A phenylalanine sat at the heart of the binding site on bacterial photosystem reaction center subunit H, projecting from a helix among alanines, leucines and an isoleucine. Loops carrying both nonpolar and charged residues completed the surface, which a 79-residue minibinder met mainly with its first and fourth helices. All structures and outcomes here were computed predictions, not laboratory measurements.

Target sequence: MPDATRNASTILRAFGEAQAELVGKTVVLTDGKAGTVEHVWLDDIHGLRISVRGHNGKWPVSTIKFVEKDTP

Starting binder: SNEKERKKIFKYIWRALKEIYKSLKESAKTKNEKKLVEALEEVLEVENEEEIEEMDEEELKELMKKAIKVKKLAKKAVQ

This is the structural model for those sequences.
Amino acid sequence: MPDATRNASTILRAFGEAQAELVGKTVVLTDGKAGTVEHVWLDDIHGLRISVRGHNGKWPVSTIKFVEKDTP
Amino acid sequence: SNEKERKKIFKYIWRALKEIYKSLKESAKTKNEKKLVEALEEVLEVENEEEIEEMDEEELKELMKKAIKVKKLAKKAVQ
Repeated sequence: MPDATRNASTILRAFGEAQAELVGKTVVLTDGKAGTVEHVWLDDIHGLRISVRGHNGKWPVSTIKFVEKDTP
Repeated sequence: SNEKERKKIFKYIWRALKEIYKSLKESAKTKNEKKLVEALEEVLEVENEEEIEEMDEEELKELMKKAIKVKKLAKKAVQ
């Protein structure tokens, strides 16, 4: 019989894997600076937030823009 | 912008939670496990990934709240 703890851990891992999809992406912050996503957080108070390599602070995803490459 | 990336994340999470729900629904016994199943069912009111793609900002915020509730209950269950 599957253990409830194992199922809960699998859920947490799925969240971590989804958040990891953002790591390494290039973003533009509200002050115009560009950077690479380093860490990602998801919590009930602030929602989805990210940190940028070389910059202090956590930015809500709603305040940043992801830079998408043009595809020829 | 950020909406496309948020939708990708929620599609990924939704797929994973749907798969886990099938197993957990069959095995849930404790009060905490049943609360987790209920939270999963709220997320899975979304019946397919196309619904997520069509969501506006307010709908995505609500989905985020439901997903976070699942995450919080899962954290309690492992402690």

Each mutant was built on, and compared with, the best design so far, called the parent. All swaps were in the binder.

## Mutant 1: position 78

The first swap was valine 78 to leucine, at the end of helix 4, where valine lay against the target's Ala8, Ser9 and Leu12. The mutant was predicted to keep the parent's affinity. Leucine touched target Thr5 and Ala8, apparently trading one small patch for a comparable one, and valine stayed.

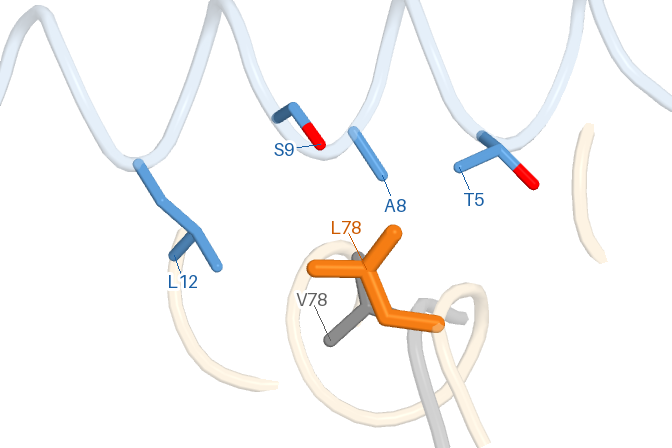
Valine 78 to leucine, with the old side chain gray, the new one orange, and target Thr5, Ala8, Ser9 and Leu12 blue. Each close-up shows one of several predicted models, with close polar atoms joined by dashes; the text follows the consensus of the predictions, so the two can differ.

## Mutant 2: positions 12, 13 and 67

This mutant combined tyrosine 12 to arginine, isoleucine 13 to proline and alanine 67 to threonine. Tyr12 had hydrogen-bonded to target Glu17, Ile13 had touched target Phe15 and Ala18, and Ala67 had met the same phenylalanine. In the model, the trio appeared neutral and was not kept. Arg12 replaced the hydrogen bond with a salt bridge to target Glu21, while Pro13 and Thr67 retained their predecessors' partners. Gains and losses may have balanced, although proline usually strains a helix.

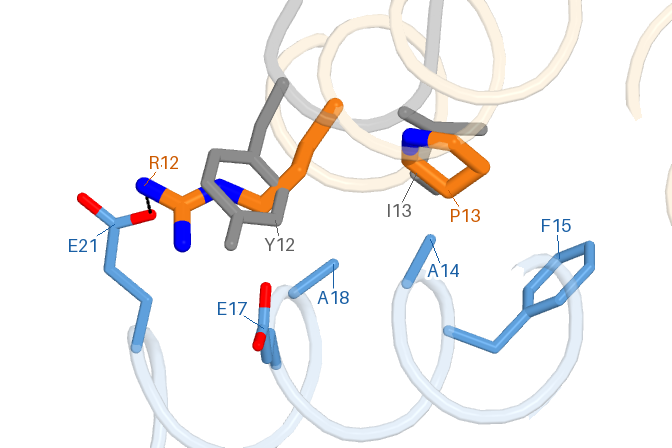
Tyrosine 12 to arginine and isoleucine 13 to proline, beside target Phe15, Glu17, Ala18 and Glu21.

## Mutant 3: positions 70, 72 and 78

Helix 4 received valine 70 to tyrosine, lysine 72 to histidine and valine 78 to leucine. Val70 had touched target Ile11, Lys72 had formed a salt bridge with target Asp44, and Val78 had covered the patch around target Ala8. With these swaps, predicted binding appeared diminished. The binder could not be placed reliably. Since Leu78 alone had been neutral, suspicion fell on the bulky tyrosine or the removal of lysine's charge.

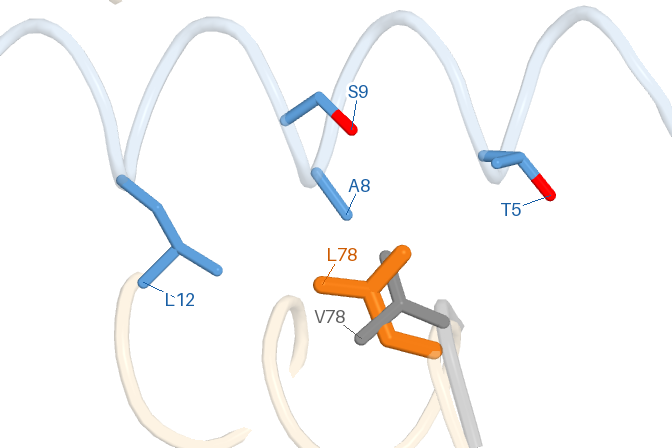
Valine 78 to leucine, near target Thr5, Ala8, Ser9 and Leu12.

## Mutant 4: positions 2, 12 and 75

The swaps were asparagine 2 to phenylalanine, tyrosine 12 to isoleucine and lysine 75 to serine. Asn2 had hydrogen-bonded to the target backbone at Val61 and Ile64, and Tyr12 to target Glu17, while Lys75 had leaned on target Leu12. The complex was predicted to form as readily as before, so the parent stood. Phe2 still touched target Val61 and Phe66, Ile12 met target Ala18 and Glu21, and Ser75 only grazed the leucine. The lost hydrogen bonds seemed dispensable in this combination.

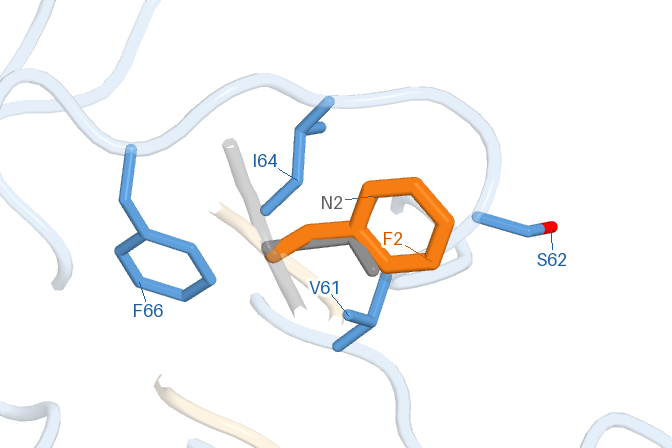
Asparagine 2 to phenylalanine, with target Val61, Ile64 and Phe66.

## Mutant 5: position 9

Isoleucine 9 to methionine changed a helix 1 residue that rested on target Ala18 and Leu22. For this binder, the swap was predicted to help binding, and the mutant became the parent. Methionine left target Leu22, kept Ala18 and reached Gln19 and Leu48. Its longer, unbranched side chain probably extended into space that isoleucine could not fill.

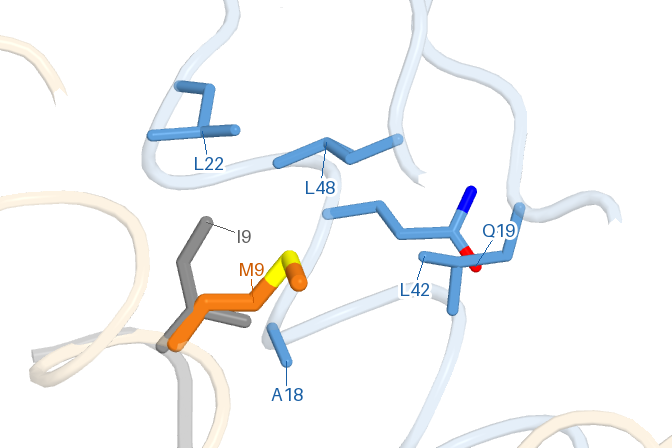
Isoleucine 9 to methionine, among target Ala18, Gln19, Leu22 and Leu48.

## Mutant 6: position 71

Lysine 71 to tyrosine replaced a helix 4 residue that lay along target Phe15 and hydrogen-bonded to Gln19. The swap was expected to weaken the complex. Tyrosine touched target Leu12, Phe15 and Leu42 but lost the hydrogen bond, and the binder's Met64 and Ile68 came away from target Leu42. The rigid ring may have disturbed neighbors that the slender lysine accommodated.

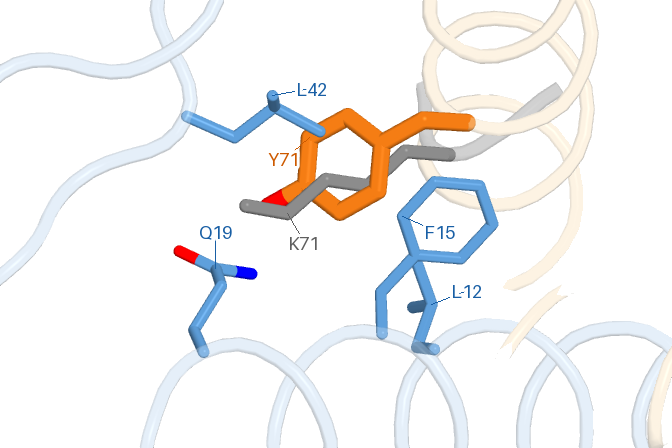
Lysine 71 to tyrosine, with target Leu12, Phe15, Gln19 and Leu42.

## Mutant 7: position 68

Isoleucine 68 to valine shortened a helix 4 side chain that touched target Leu42, Asp43 and Asp44. The mutant was predicted to match the parent's affinity and was not adopted. Valine reached the same residues, suggesting that isoleucine's extra carbon added little.

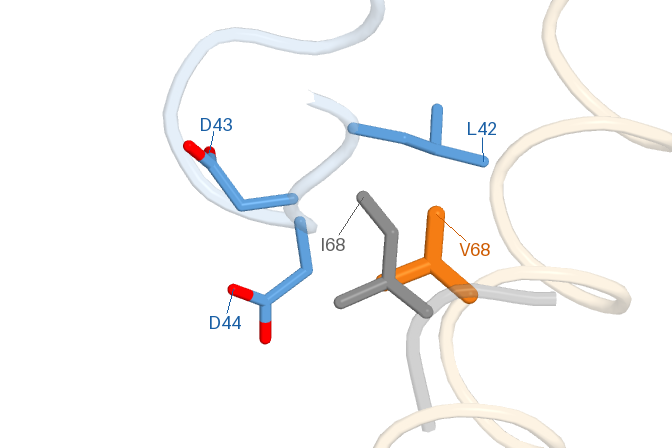
Isoleucine 68 to valine, beside target Leu42, Asp43 and Asp44.

## Mutant 8: positions 5, 30 and 78

Glutamate 5 to methionine came with threonine 30 to serine and valine 78 to isoleucine. Glu5 had formed a salt bridge with target Lys25, loop residue Thr30 had no consistent partner, and Val78 had touched target Ala8, Ser9 and Leu12. The set appeared to compromise modelled binding. Met5 met target Leu22 and Phe66, Ser30 brushed target Ala4, and Ile78 exchanged target Ser9 for Thr5. The missing salt bridge was a plausible cause, though not an isolated one.

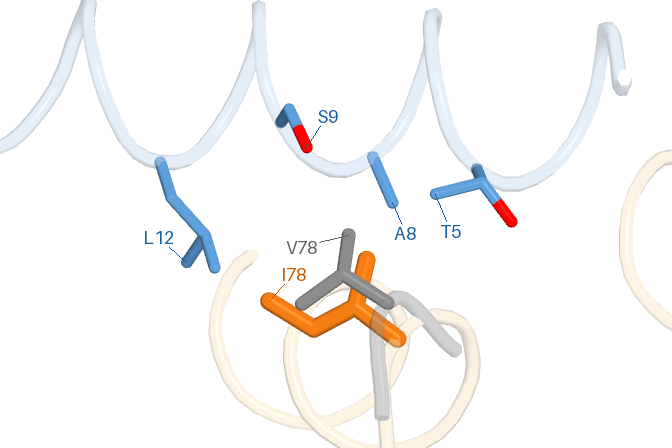
Valine 78 to isoleucine, near target Thr5, Ala8, Ser9 and Leu12.

## Mutant 9: position 20

Isoleucine 20 to tyrosine altered helix 1 where it met target Asn7, Thr10 and Ile11. With tyrosine present, computed binding appeared unaffected, and the parent remained. The ring touched only target Thr10, so close nonpolar packing here was probably not essential.

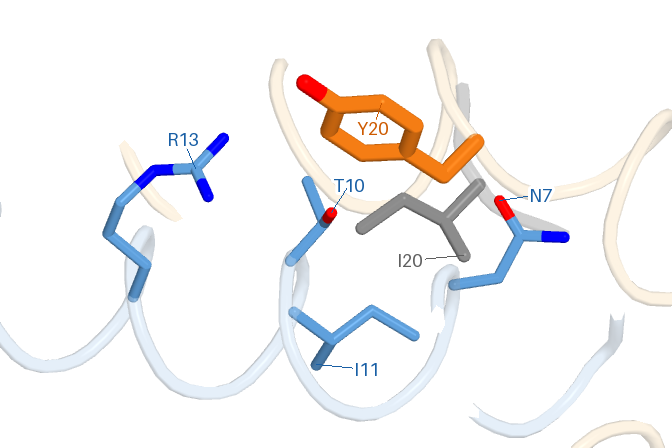
Isoleucine 20 to tyrosine, with target Asn7, Thr10, Ile11 and Arg13.

## Mutant 10: positions 2, 64 and 68

This mutant carried asparagine 2 to serine, methionine 64 to leucine and isoleucine 68 to methionine. Asn2 had bonded to the target backbone, Met64 had touched target Leu42 and Gly47, and Ile68 had spanned target Leu42 to Asp44. The complex was expected to form about as readily, and the swaps were not retained. Ser2 kept the hydrogen bond to target Val61, and both nonpolar replacements still covered target Leu42, which was perhaps sufficient.

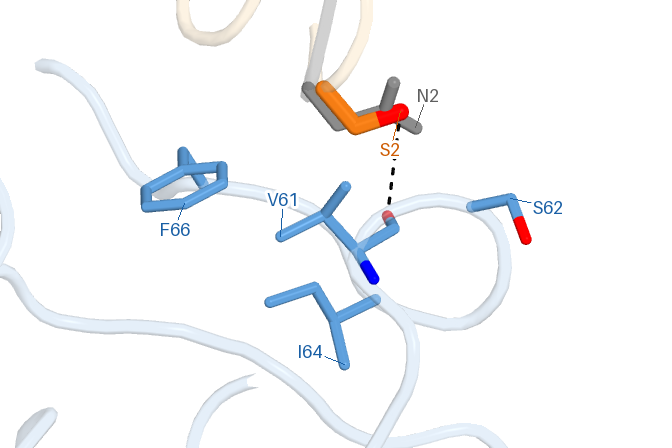
Asparagine 2 to serine, beside target Val61, Ile64 and Phe66.

## Mutant 11: position 68

Isoleucine 68 to lysine put a positive charge where isoleucine had touched target Leu42, Asp43 and Asp44. The swap was predicted to hinder binding severely. No dependable arrangement of the complex emerged. Despite the nearby aspartates, the position probably needed nonpolar contact with the target's leucine, and partly burying a charge there would be costly.

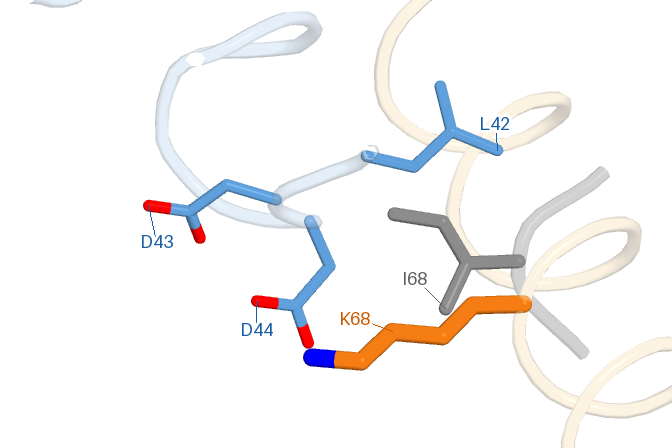
Isoleucine 68 to lysine, with target Leu42, Asp43 and Asp44.

## Mutant 12: position 68

Isoleucine 68 to asparagine presented an uncharged polar group to the same target leucine and aspartates. It was expected to weaken the complex. Asn68 touched target Leu42 and hydrogen-bonded to Asp44, but the binder's Met64 lost contact with that leucine. The new bond apparently did not repay the loss of nonpolar cover, which valine and methionine had preserved.

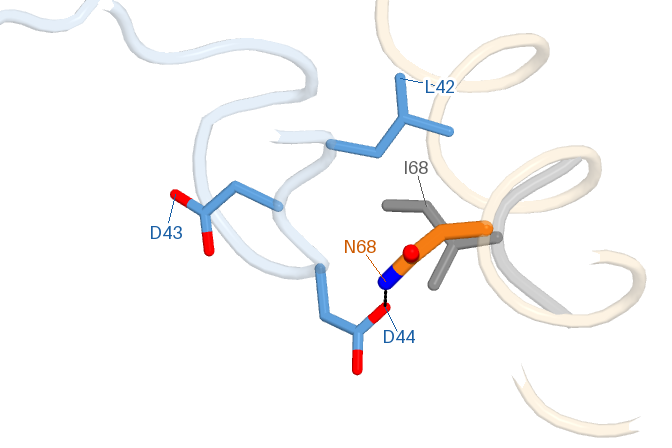
Isoleucine 68 to asparagine, near target Leu42, Asp43 and Asp44.

## Mutant 13: positions 2, 5 and 74

The swaps were asparagine 2 to methionine, glutamate 5 to isoleucine and alanine 74 to valine. Asn2 had bonded to the target backbone, Glu5 had paired with target Lys25, and Ala74 had sat among target Ala8, Ile11 and Leu12. The mutant was predicted to lose much of its affinity, and its placement was uncertain. Crowding at position 74 or removal of the salt bridge could have been responsible.

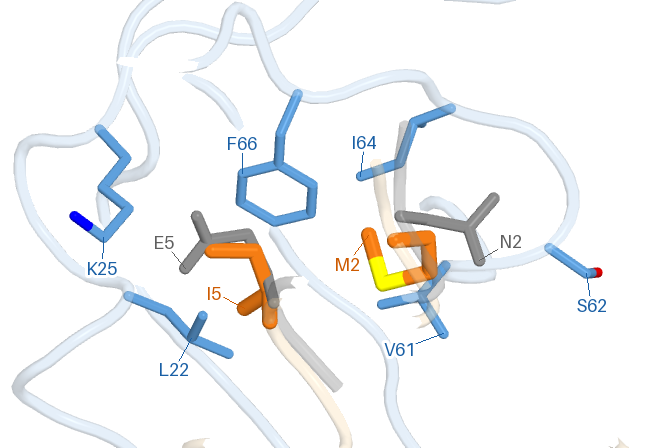
Asparagine 2 to methionine and glutamate 5 to isoleucine, with target Lys25, Val61 and Phe66.

## Mutant 14: positions 6, 64 and 74

Arginine 6 to leucine accompanied methionine 64 to glutamate and alanine 74 to leucine. Arg6 had touched target Val61, Met64 target Leu42 and Gly47, and Ala74 the target helix around Ile11. Together they appeared to compromise predicted binding badly, leaving no trustworthy contacts to inspect. A charge beside target Leu42, or added bulk against the target helix, offered possible explanations.

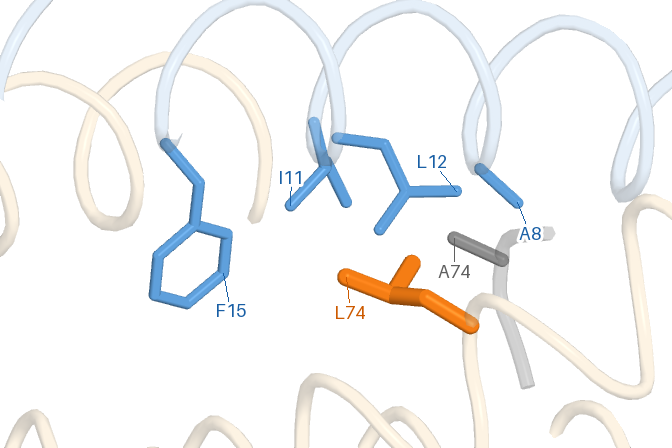
Alanine 74 to leucine, among target Ala8, Ile11, Leu12 and Phe15.

## Mutant 15: positions 5, 12 and 57

This mutant joined glutamate 5 to lysine, tyrosine 12 to phenylalanine and glutamate 57 to isoleucine. Glu5 had paired with target Lys25, Tyr12 had bonded to target Glu17, and Glu57 had made no lasting contact. With these swaps, modelled binding appeared greatly diminished, and no clear binding geometry emerged. Repulsion between the new lysine and target Lys25 seemed likely, although the other swaps could have contributed.

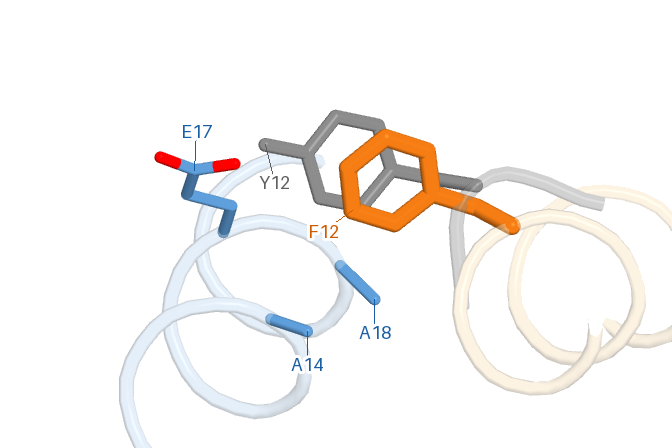
Tyrosine 12 to phenylalanine, beside target Ala14, Glu17 and Ala18.

## Mutant 16: positions 2, 65 and 67

Asparagine 2 to leucine was combined with lysine 65 to arginine and alanine 67 to tryptophan. Asn2 had bonded to the target backbone, Lys65 had no regular partner, and Ala67 had touched target Phe15. The complex was predicted to form far less readily, and its structure was unresolved. Position 2 had accepted other residues, so tryptophan was the likeliest cause, perhaps overfilling a space that had admitted threonine.

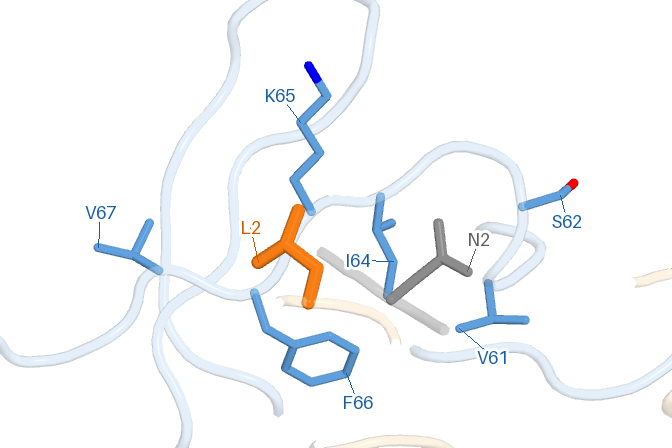
Asparagine 2 to leucine, with the mutant laid onto the parent's pose near target Val61, Ile64 and Phe66.

## Mutant 17: position 6

Arginine 6 to leucine was now made alone, at the helix 1 position touching target Val61. It was predicted to help binding greatly, and the mutant became the parent. Leucine touched the same valine, plausibly suiting it better than a charged side chain. Farther along, the binder's Ser23 gained a backbone hydrogen bond to target Asn7, and its Ser27 engaged target Asp3 and Ala4, so the helix may have settled differently. Mutant 14's decline therefore probably arose from its other swaps.

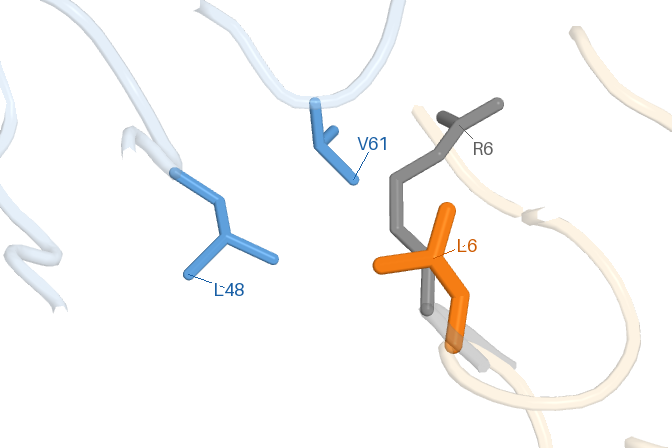
Arginine 6 to leucine, with target Leu48 and Val61.

## Mutant 18: position 1

Serine 1 to aspartate changed the binder's first residue, which had only skimmed target Phe66 and Glu68. The swap was expected to weaken the complex. Aspartate made no persistent contact, and the binder's Lys72 lost its packing against target Asp44. Repulsion from target Glu68 was possible, but the contacts did not clearly explain the result.

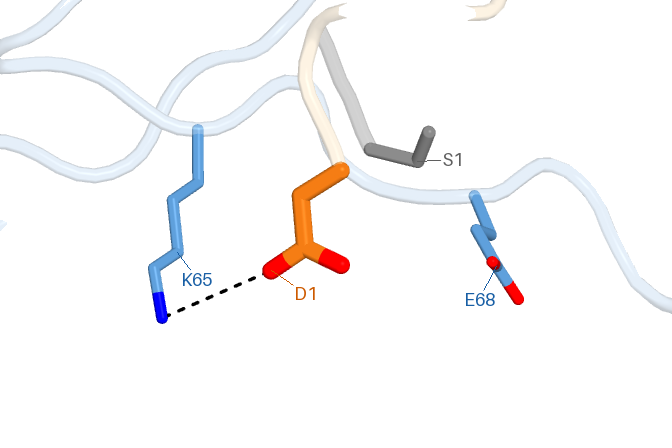
Serine 1 to aspartate, near target Lys65 and Glu68.

## Mutant 19: positions 17, 20 and 77

The swaps were leucine 17 to isoleucine, isoleucine 20 to asparagine and alanine 77 to leucine. Leu17 had touched target Ile11, Ile20 had met target Asn7, Thr10 and Ile11, and Ala77 had scarcely reached target Thr5 and Ala8. The mutant was predicted to gain affinity, and all three swaps were kept. Asn20 hydrogen-bonded to target Asn7 and Leu77 settled against target Ala8, while Ile17 drew back from target Ile11 and Leu6 left target Val61. The new bond and packing may have outweighed those losses, but no single swap could be credited.

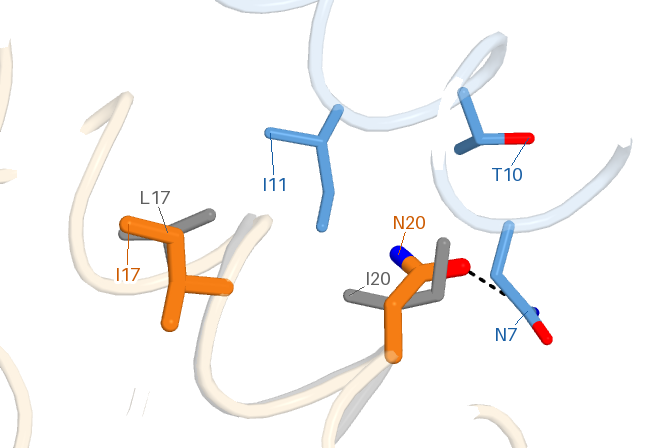
Isoleucine 20 to asparagine and leucine 17 to isoleucine, with target Asn7, Thr10 and Ile11.

## What the predictions favored

Mutant 19 was the best design overall, with predicted binding far better than the start. It carried the new residues Leu6, Met9, Ile17, Asn20 and Leu77, and its interface was modelled with confidence.

Final binder: SNEKELKKMFKYIWRAIKENYKSLKESAKTKNEKKLVEALEEVLEVENEEEIEEMDEEELKELMKKAIKVKKLAKKLVQ

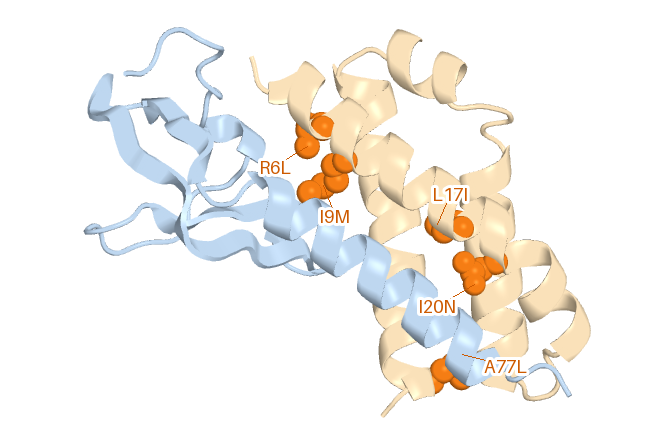
The whole final complex, with the target pale blue, the binder pale orange and side chains that differ from the start as orange spheres.

The predictions favored a binder that surrounded target Phe15 with Ile13, Ala67, Val70 and Lys71, the lysine also hydrogen-bonding to target Gln19. The clearest single gains came from flexible methionine at position 9, reaching target Leu48, and leucine at position 6, although the latter's direct contact did not persist. Binder positions 64 and 68 were best left nonpolar over target Leu42. Asn20, facing target Asn7, and Leu77, against target Ala8, were favored as a set with Ile17, while binder positions 2 and 12 tolerated variety.

The predictions argued against lysine or asparagine at binder position 68, tyrosine at 71 and aspartate at 1. Less certainly, because the evidence came from combined swaps, they favored keeping positions 67 and 74 small, avoiding a ring at 70 or a charge at 64, and preserving the salt bridges from Glu5 to target Lys25 and from Lys72 to target Asp44.